Antibody substitutions at the surface of a glyoxalase superfamily protein

The target was a Glyoxalase/Bleomycin resistance protein/Dioxygenase superfamily protein from Bacteroidota.

Target sequence (residues cited without a prefix): MTINHLNLPVSNVAEATTFFESHFDFKCLETKGDNMIAVLRNPADFTLVLMSSKMNRNENTTYPDAFHIGFILDSTEKVNETFSKLKAGGIQLEREPQKIRDSFGFYFYFGELFIEVAHYLD

Starting antibody Fv (heavy chain H: and light chain L:, each numbered sequentially): VH: QVQLVESGGGLVQPGGSLRLSCAASGFIIDWAAVSWVRQAPGKGLEWVSAIEFFGDDTYYADSVKGRFTISRDNSKNTLYLQMNSLRAEDTAVYYCARDRRPFISSGSLAVWGQGTLVTVSS VL: QSALTQPASVSGSPGQSITISCTGTSSDIGGSNYVSWYQQHPGKAPKLMIYGVSKRPSGVSNRFSGSKSGNTASLTISGLQAGDEADYYCSSGNSATGSIVFGTGTKVEIK

Backbone model:
Amino acid sequence: MTINHLNLPVSNVAEATTFFESHFDFKCLETKGDNMIAVLRNPADFTLVLMSSKMNRNENTTYPDAFHIGFILDSTEKVNETFSKLKAGGIQLEREPQKIRDSFGFYFYFGELFIEVAHYLD
Amino acid sequence: QVQLVESGGGLVQPGGSLRLSCAASGFIIDWAAVSWVRQAPGKGLEWVSAIEFFGDDTYYADSVKGRFTISRDNSKNTLYLQMNSLRAEDTAVYYCARDRRPFISSGSLAVWGQGTLVTVSS
Amino acid sequence: QSALTQPASVSGSPGQSITISCTGTSSDIGGSNYVSWYQQHPGKAPKLMIYGVSKRPSGVSNRFSGSKSGNTASLTISGLQAGDEADYYCSSGNSATGSIVFGTGTKVEIK
């Protein structure tokens, strides 16, 4: 049994769709409600549902302090490649990829969304 | 519940040394960006030093570089500031403060301790 | 890097609005989205009032608002109350140097 989808509230569905398509190998399969919802899928068959934060109770646009999502990649080389592509795409990156405990990777923000990109070290 | 408590302040002669402690509760200091900020009597706030979650990077104001060392002990959930070669101008209340984000560059110090007074005098 | 420049004091009457300026350079205020404002009452630790130029932490009144134009950030306090009498500091974060710089501080007086 695996987690096979995430419903993720975002402040701007169109902007977030472009972000995940450009940098994390997702494809938008469907949009609903005039861009209130976008359904994305990656090559691993994981479904990412982006929904407008306007659909949240109280229309909040922030996450709990500890909330983040992670992309675990097959090698340190792919981590460095992803970093370089994000930087070239104008994403603000605070720190270079480095060893963090049992992984090699980096963290960054897309809006209020905290994202990890890492490779687990043996 | 989130709390920072400074200790270790006191009277010291010029050229002396002192170690400040900042005990954290209600959060894990290893996952945080935490700063030391000082305030001389009747004066404004001055950022002194910080340590980040990412890579255990440490940062110092030019006025203290080479004399002060920030560190943390994650098993004790405690931040330290080792102050060597103290000068009269180091006399201040020293606060520890946690950033909203695990990067000091965000500069949004949301949780503060009560402060501890350091007096450097002959 | 030099402290950010703030007026030494700003005064207002109860119910009025006041604005505190925070002037830096293109390398700190002008080039940064990491502007914060702190309130400090005598003998107390600072309290974060504004972060990210204009965002309010939970529990901070909407009478406090922040903005930025060029190299100057501003804190506006509307509906001025006796409890707003305090010192106010701006700050800017710099990701390239890993540093924080504070403003010189502004005393807000209620007359």

All structures and binding outcomes were computed, and none was measured by experiment.

Trial 1 changed H:Phe54 to Trp and H:Gly55 to Gln in CDR-H2. The phenylalanine lay against Arg95, Glu96, Gln98, Ile100 and Gly105 through Tyr107, while the glycine grazed Gln98. With these substitutions, the antibody was predicted to bind worse than its parent, the best design so far. It could not be placed reliably on the target, perhaps because the loop had little room for added bulk.

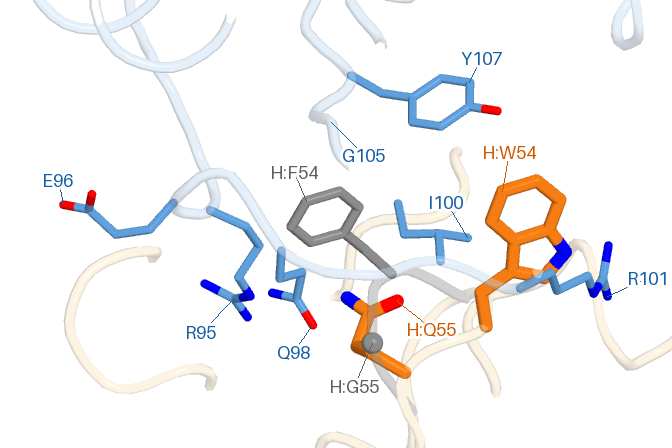
H:Phe54 to Trp and H:Gly55 to Gln overlaid on the parent's pose near Gln98, Ile100 and Tyr107, with old side chains gray, new ones orange and target residues blue. In every panel, a dashed line is a polar contact in that particular model; the discussion ignores those that don't recur across predictions.

Trial 2 paired H:Phe54 to Trp with H:Trp31 to Tyr, at a CDR-H1 position that brushed Arg101 and Tyr107. Its predicted binding was judged worse than the parent's, and again no dependable pose emerged. The shared tryptophan at H:54 was the likely cause, although it was never tested alone.

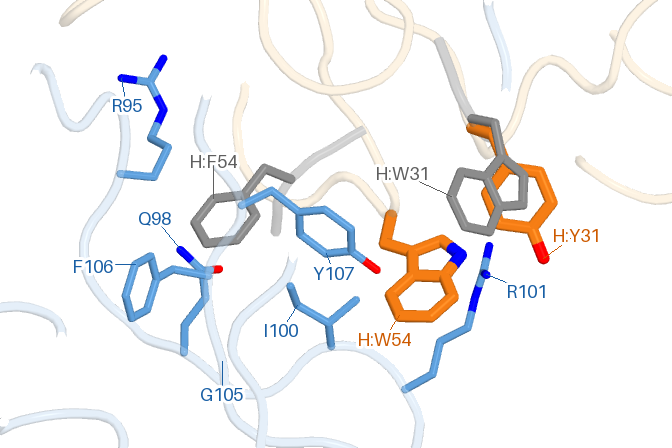
H:Phe54 to Trp and H:Trp31 to Tyr overlaid on the parent's pose near Ile100, Arg101 and Tyr107.

Trial 3 changed H:Pro102 to Arg in CDR-H3, where proline rested on the strand residues Tyr109 and Phe114. By the model's reckoning, the variant was a stronger binder, and it became the parent. Arginine still lay against Phe114, hydrogen-bonded to the backbone of Asp65 and used its own backbone to bond with Tyr109. Its long side chain probably supplied both a nonpolar stem and a polar tip.

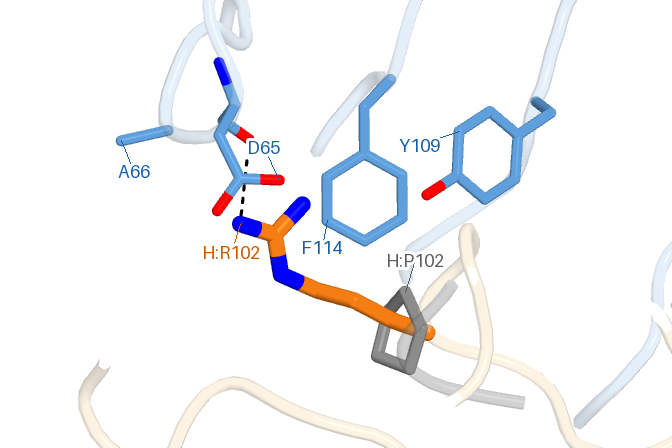
H:Pro102 to Arg beside Asp65, Tyr109 and Phe114.

Trial 4 combined H:Phe103 to Lys in CDR-H3 with L:Lys55 to Arg in CDR-L2. The phenylalanine nestled among Glu94, Arg95, Tyr107, Tyr109 and Phe114, and the light-chain lysine formed a salt bridge with Glu112. The computed verdict was strongly unfavorable, with no reliable pose. Because the light-chain substitution kept its charge, replacing a ring with a charge in an aromatic patch was the likelier cause.

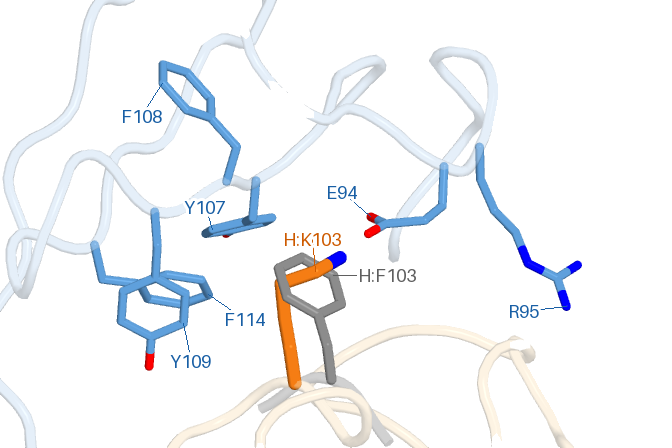
H:Phe103 to Lys among Glu94, Arg95, Tyr107, Tyr109 and Phe114.

Trial 5 changed H:Ile28 to Thr, H:Asp57 to Asn and H:Ser105 to Gly, one in each heavy-chain CDR. The isoleucine had no lasting contact, the aspartate skimmed Arg95 and Gln98, and the serine hydrogen-bonded to Glu94. Predicted affinity climbed, and all three were kept. The backbone of H:Thr28 bonded to Asp65, H:Asn57 remained peripheral, and H:Gly105 let go of Glu94. Meanwhile, H:Arg101 switched its salt bridge from Glu112 to Glu94, and H:Trp31 settled on Ala66. The gain may have come from this rearrangement, but no single substitution could be credited.

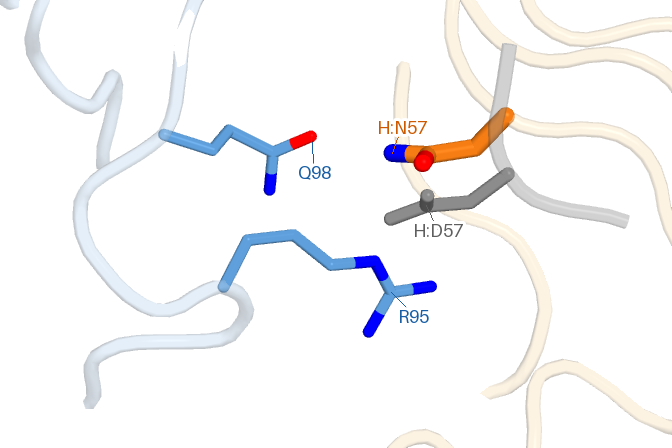
H:Asp57 to Asn near Arg95 and Gln98.

Trial 6 returned H:Arg102 to Pro, removing a residue that bonded to Tyr109 and leaned on Phe114. Given proline, the antibody was expected to bind less well. Packing on both rings was possible, but the hydrogen bonds to Tyr109 disappeared, as did the bond from H:Thr28 to Asp65. Together with trial 3, this suggested that the position rewarded hydrogen bonding on top of packing.

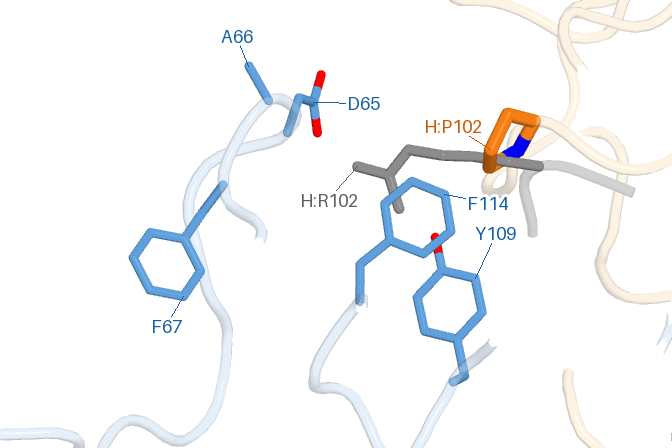
H:Arg102 to Pro beside Asp65, Tyr109 and Phe114.

Trial 7 changed H:Phe27 to Lys and H:Thr28 to Tyr in CDR-H1. The former grazed Asp65, and the latter held it through a backbone hydrogen bond. Modelled binding was judged far worse than the parent's. Neither new residue kept a steady contact, and H:Ile104 and L:Ser95 lost bonds to Arg95. Disturbing this loop apparently loosened other parts of the interface.

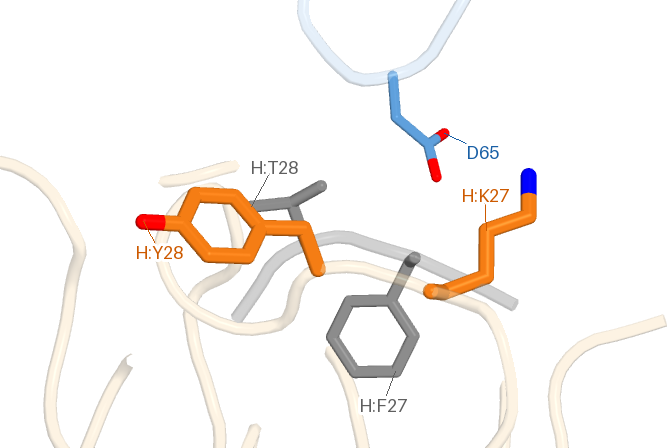
H:Phe27 to Lys and H:Thr28 to Tyr near Asp65.

Trial 8 combined H:Phe54 to Leu with L:Gly31 to Ala in CDR-L1. The phenylalanine by then rested on Ile100, Arg101 and Tyr107, whereas the glycine had no regular partner. The model rated the variant a stronger binder, and both substitutions were carried forward. Leucine preserved the packing and added a backbone hydrogen bond to Arg101, while alanine stayed clear of the target. A smaller hydrophobic residue may have seated CDR-H2 better, though an indirect light-chain effect remained possible.

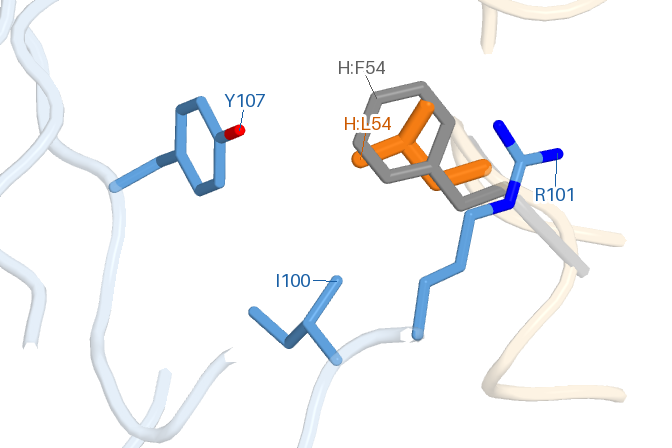
H:Phe54 to Leu against Ile100, Arg101 and Tyr107.

Trial 9 changed H:Asp56 to Trp, H:Arg98 to Tyr and H:Phe103 to Arg. The aspartate lightly touched Lys99 through Arg101, the arginine brushed Asp65, and the phenylalanine occupied the aromatic patch. The predicted verdict was strongly unfavorable. Yet all three found partners: H:Trp56 packed around Ile100 and Tyr107, H:Tyr98 bonded to Asp65, and H:Arg103 formed a salt bridge with Glu94. These gains apparently could not offset losing the phenyl ring and the packing of H:Trp31 on Tyr107 and Phe114.

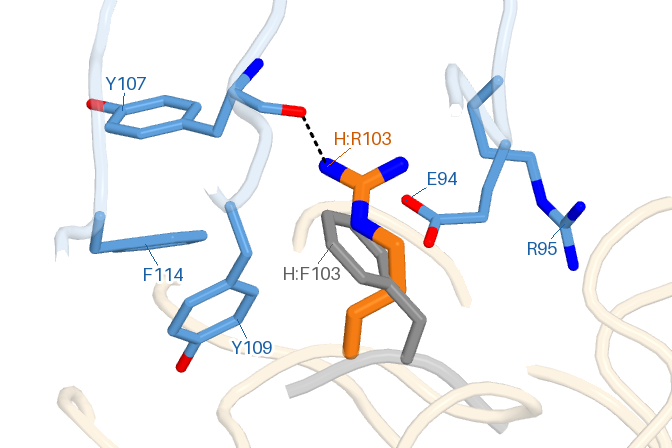
H:Phe103 to Arg among Glu94, Tyr107, Tyr109 and Phe114.

Trial 10 changed H:Glu52 to Asp and H:Leu54 to Ser in CDR-H2. The glutamate formed a salt bridge with Arg95, and the leucine lay on Ile100, Arg101 and Tyr107. Computed affinity fell sharply. Both replacements only grazed the target, and H:Asp30 lost its salt bridge to Arg101. Aspartate probably lacked the reach, and serine the nonpolar surface, to hold the loop in place.

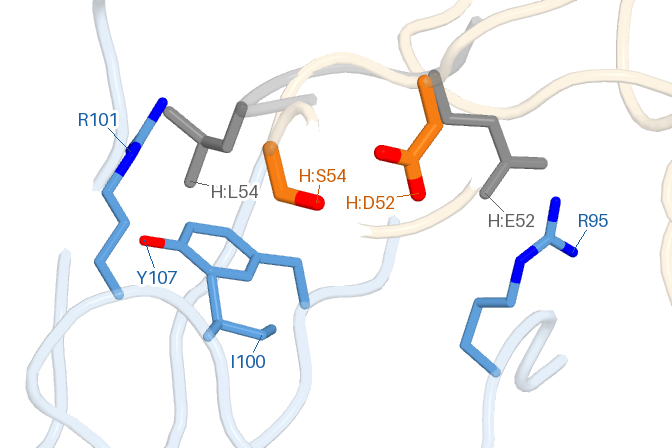
H:Glu52 to Asp and H:Leu54 to Ser near Arg95, Ile100, Arg101 and Tyr107.

Trial 11 combined H:Leu54 to Phe, H:Phe103 to Asp and H:Ser106 to Gly. The first two residues both packed against Tyr107 and its neighbors, and the CDR-H3 serine hydrogen-bonded to Glu94. So altered, the antibody was expected to bind far worse. H:Phe54 still packed on the target, but glycine lost Glu94, and H:Asp103 sat close to that residue's like charge. Repulsion in place of aromatic packing was a plausible contributor.

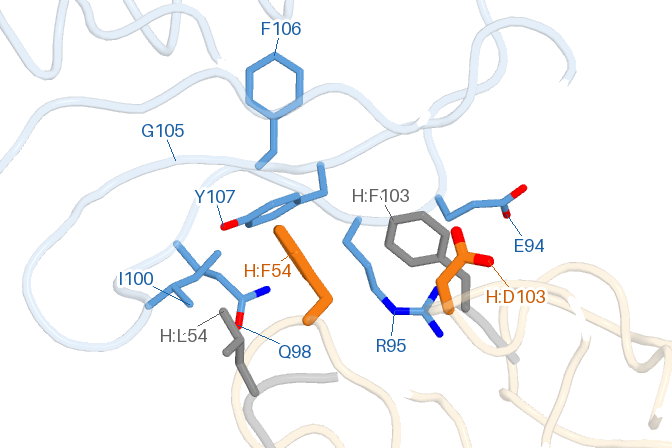
H:Leu54 to Phe and H:Phe103 to Asp near Glu94, Arg95, Ile100 and Tyr107, with the parent overlaid on the new pose.

Trial 12 changed H:Asp30 to Glu in CDR-H1 and H:Arg100 to Lys in CDR-H3. The aspartate formed a salt bridge with Arg101, while H:Arg100 had no steady partner. Predicted binding was judged better, and the variant became the parent. Glutamate kept the bridge, lysine stayed unengaged, and H:Thr28 gained packing on Asp65. The longer acid may have eased the fit of CDR-H1, but the contacts explained little of the gain.

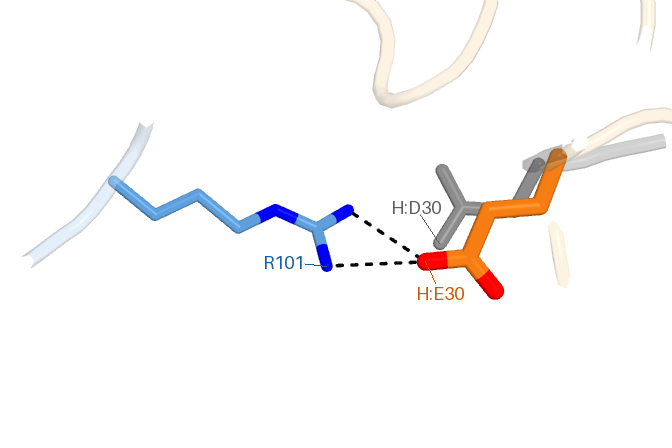
H:Asp30 to Glu beside the target's Arg101.

Trial 13 changed H:Arg101 to Pro in CDR-H3. This arginine paired with Glu94 and lay against Tyr109. By the model's reckoning, the variant was a weaker binder than the parent. Proline kept the Tyr109 contact but lost the salt bridge, and H:Ser106 also released Glu94. A new bond from L:Ser95 to Glu94 seemed a poor replacement for the positive charge.

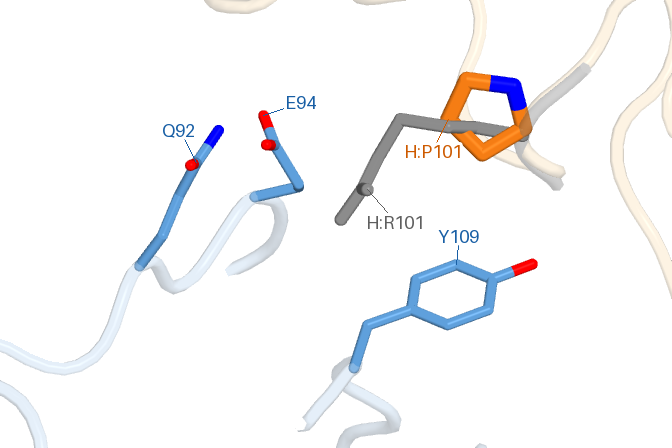
H:Arg101 to Pro near Gln92, Glu94 and Tyr109.

Trial 14 changed H:Trp31 to Arg, H:Glu52 to Arg and H:Arg102 to Gly. The tryptophan covered Asp65, Ala66, His68, Tyr107 and Phe114, the glutamate paired with Arg95, and the arginine engaged Asp65, Tyr109 and Phe114. The computed verdict was strongly unfavorable, and no trustworthy pose was found. Lost packing and a charge reversal facing Arg95 could each have contributed.

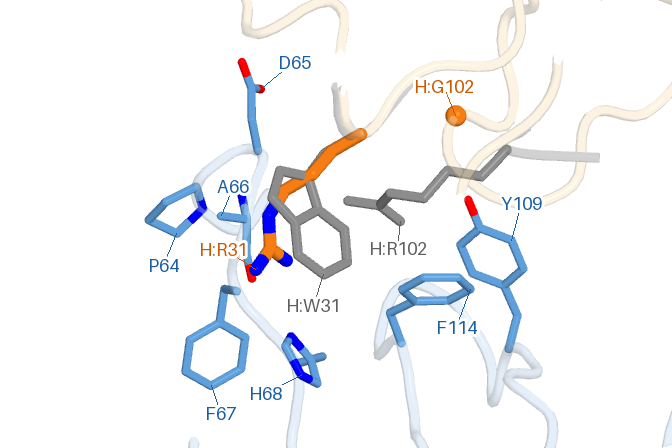
H:Trp31 to Arg and H:Arg102 to Gly overlaid on the parent's pose near Asp65, His68, Tyr109 and Phe114.

Trial 15 paired H:Ser106 to Gly with L:Gly98 to Asp in CDR-L3. The serine lay against Glu94 and bonded to it, and the glycine skimmed Arg95. Predicted affinity slipped. Neither new residue held the target, and although L:Tyr34 picked up Glu94, H:Ile104 and L:Ser95 lost their bonds to Arg95. The added acid formed no salt bridge, and the pair probably unsettled the network around that arginine.

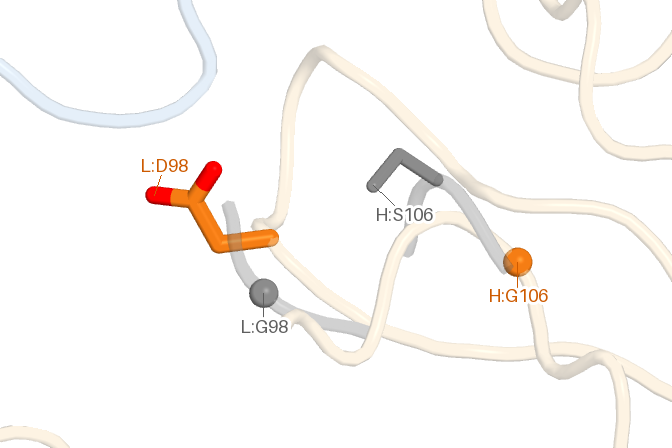
H:Ser106 to Gly and L:Gly98 to Asp, with the parent overlaid on the new pose.

The best design came from trial 12 and was predicted to bind far better than the start, through a confidently modelled interface. It carried H:Ile28 to Thr, H:Asp30 to Glu, H:Phe54 to Leu, H:Asp57 to Asn, H:Arg100 to Lys, H:Pro102 to Arg, H:Ser105 to Gly and L:Gly31 to Ala.

Its sequence was: VH: QVQLVESGGGLVQPGGSLRLSCAASGFTIEWAAVSWVRQAPGKGLEWVSAIEFLGDNTYYADSVKGRFTISRDNSKNTLYLQMNSLRAEDTAVYYCARDKRRFIGSGSLAVWGQGTLVTVSS VL: QSALTQPASVSGSPGQSITISCTGTSSDIGASNYVSWYQQHPGKAPKLMIYGVSKRPSGVSNRFSGSKSGNTASLTISGLQAGDEADYYCSSGNSATGSIVFGTGTKVEIK

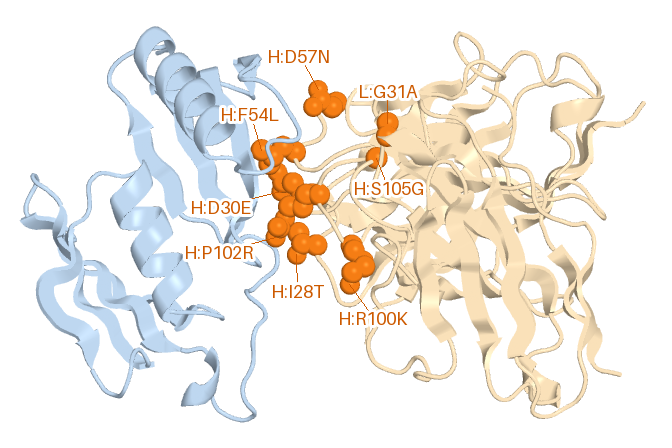
The final complex, with the target pale blue, the antibody pale orange and side chains that differ from the start as orange spheres.

The predictions favored a heavy chain that covered Tyr107, Tyr109 and Phe114 with rings, at H:31, H:53 and H:103, and placed a medium-sized hydrophobic residue at H:54. Around this patch they favored complementary charges with enough reach: glutamate at H:30 for Arg101, glutamate at H:52 for Arg95, and arginine at H:101 for Glu94. Arginine at H:102 combined packing with hydrogen bonds, while small polar residues at H:28, H:106 and L:95 held Asp65, Glu94 and Arg95, respectively.

Only the preference for arginine over proline at H:101 and H:102 rested on single substitutions. The combined trials suggested avoiding a charge at H:103, tryptophan or serine at H:54, a shortened or reversed charge at H:52, tyrosine at H:28 and glycine at H:106.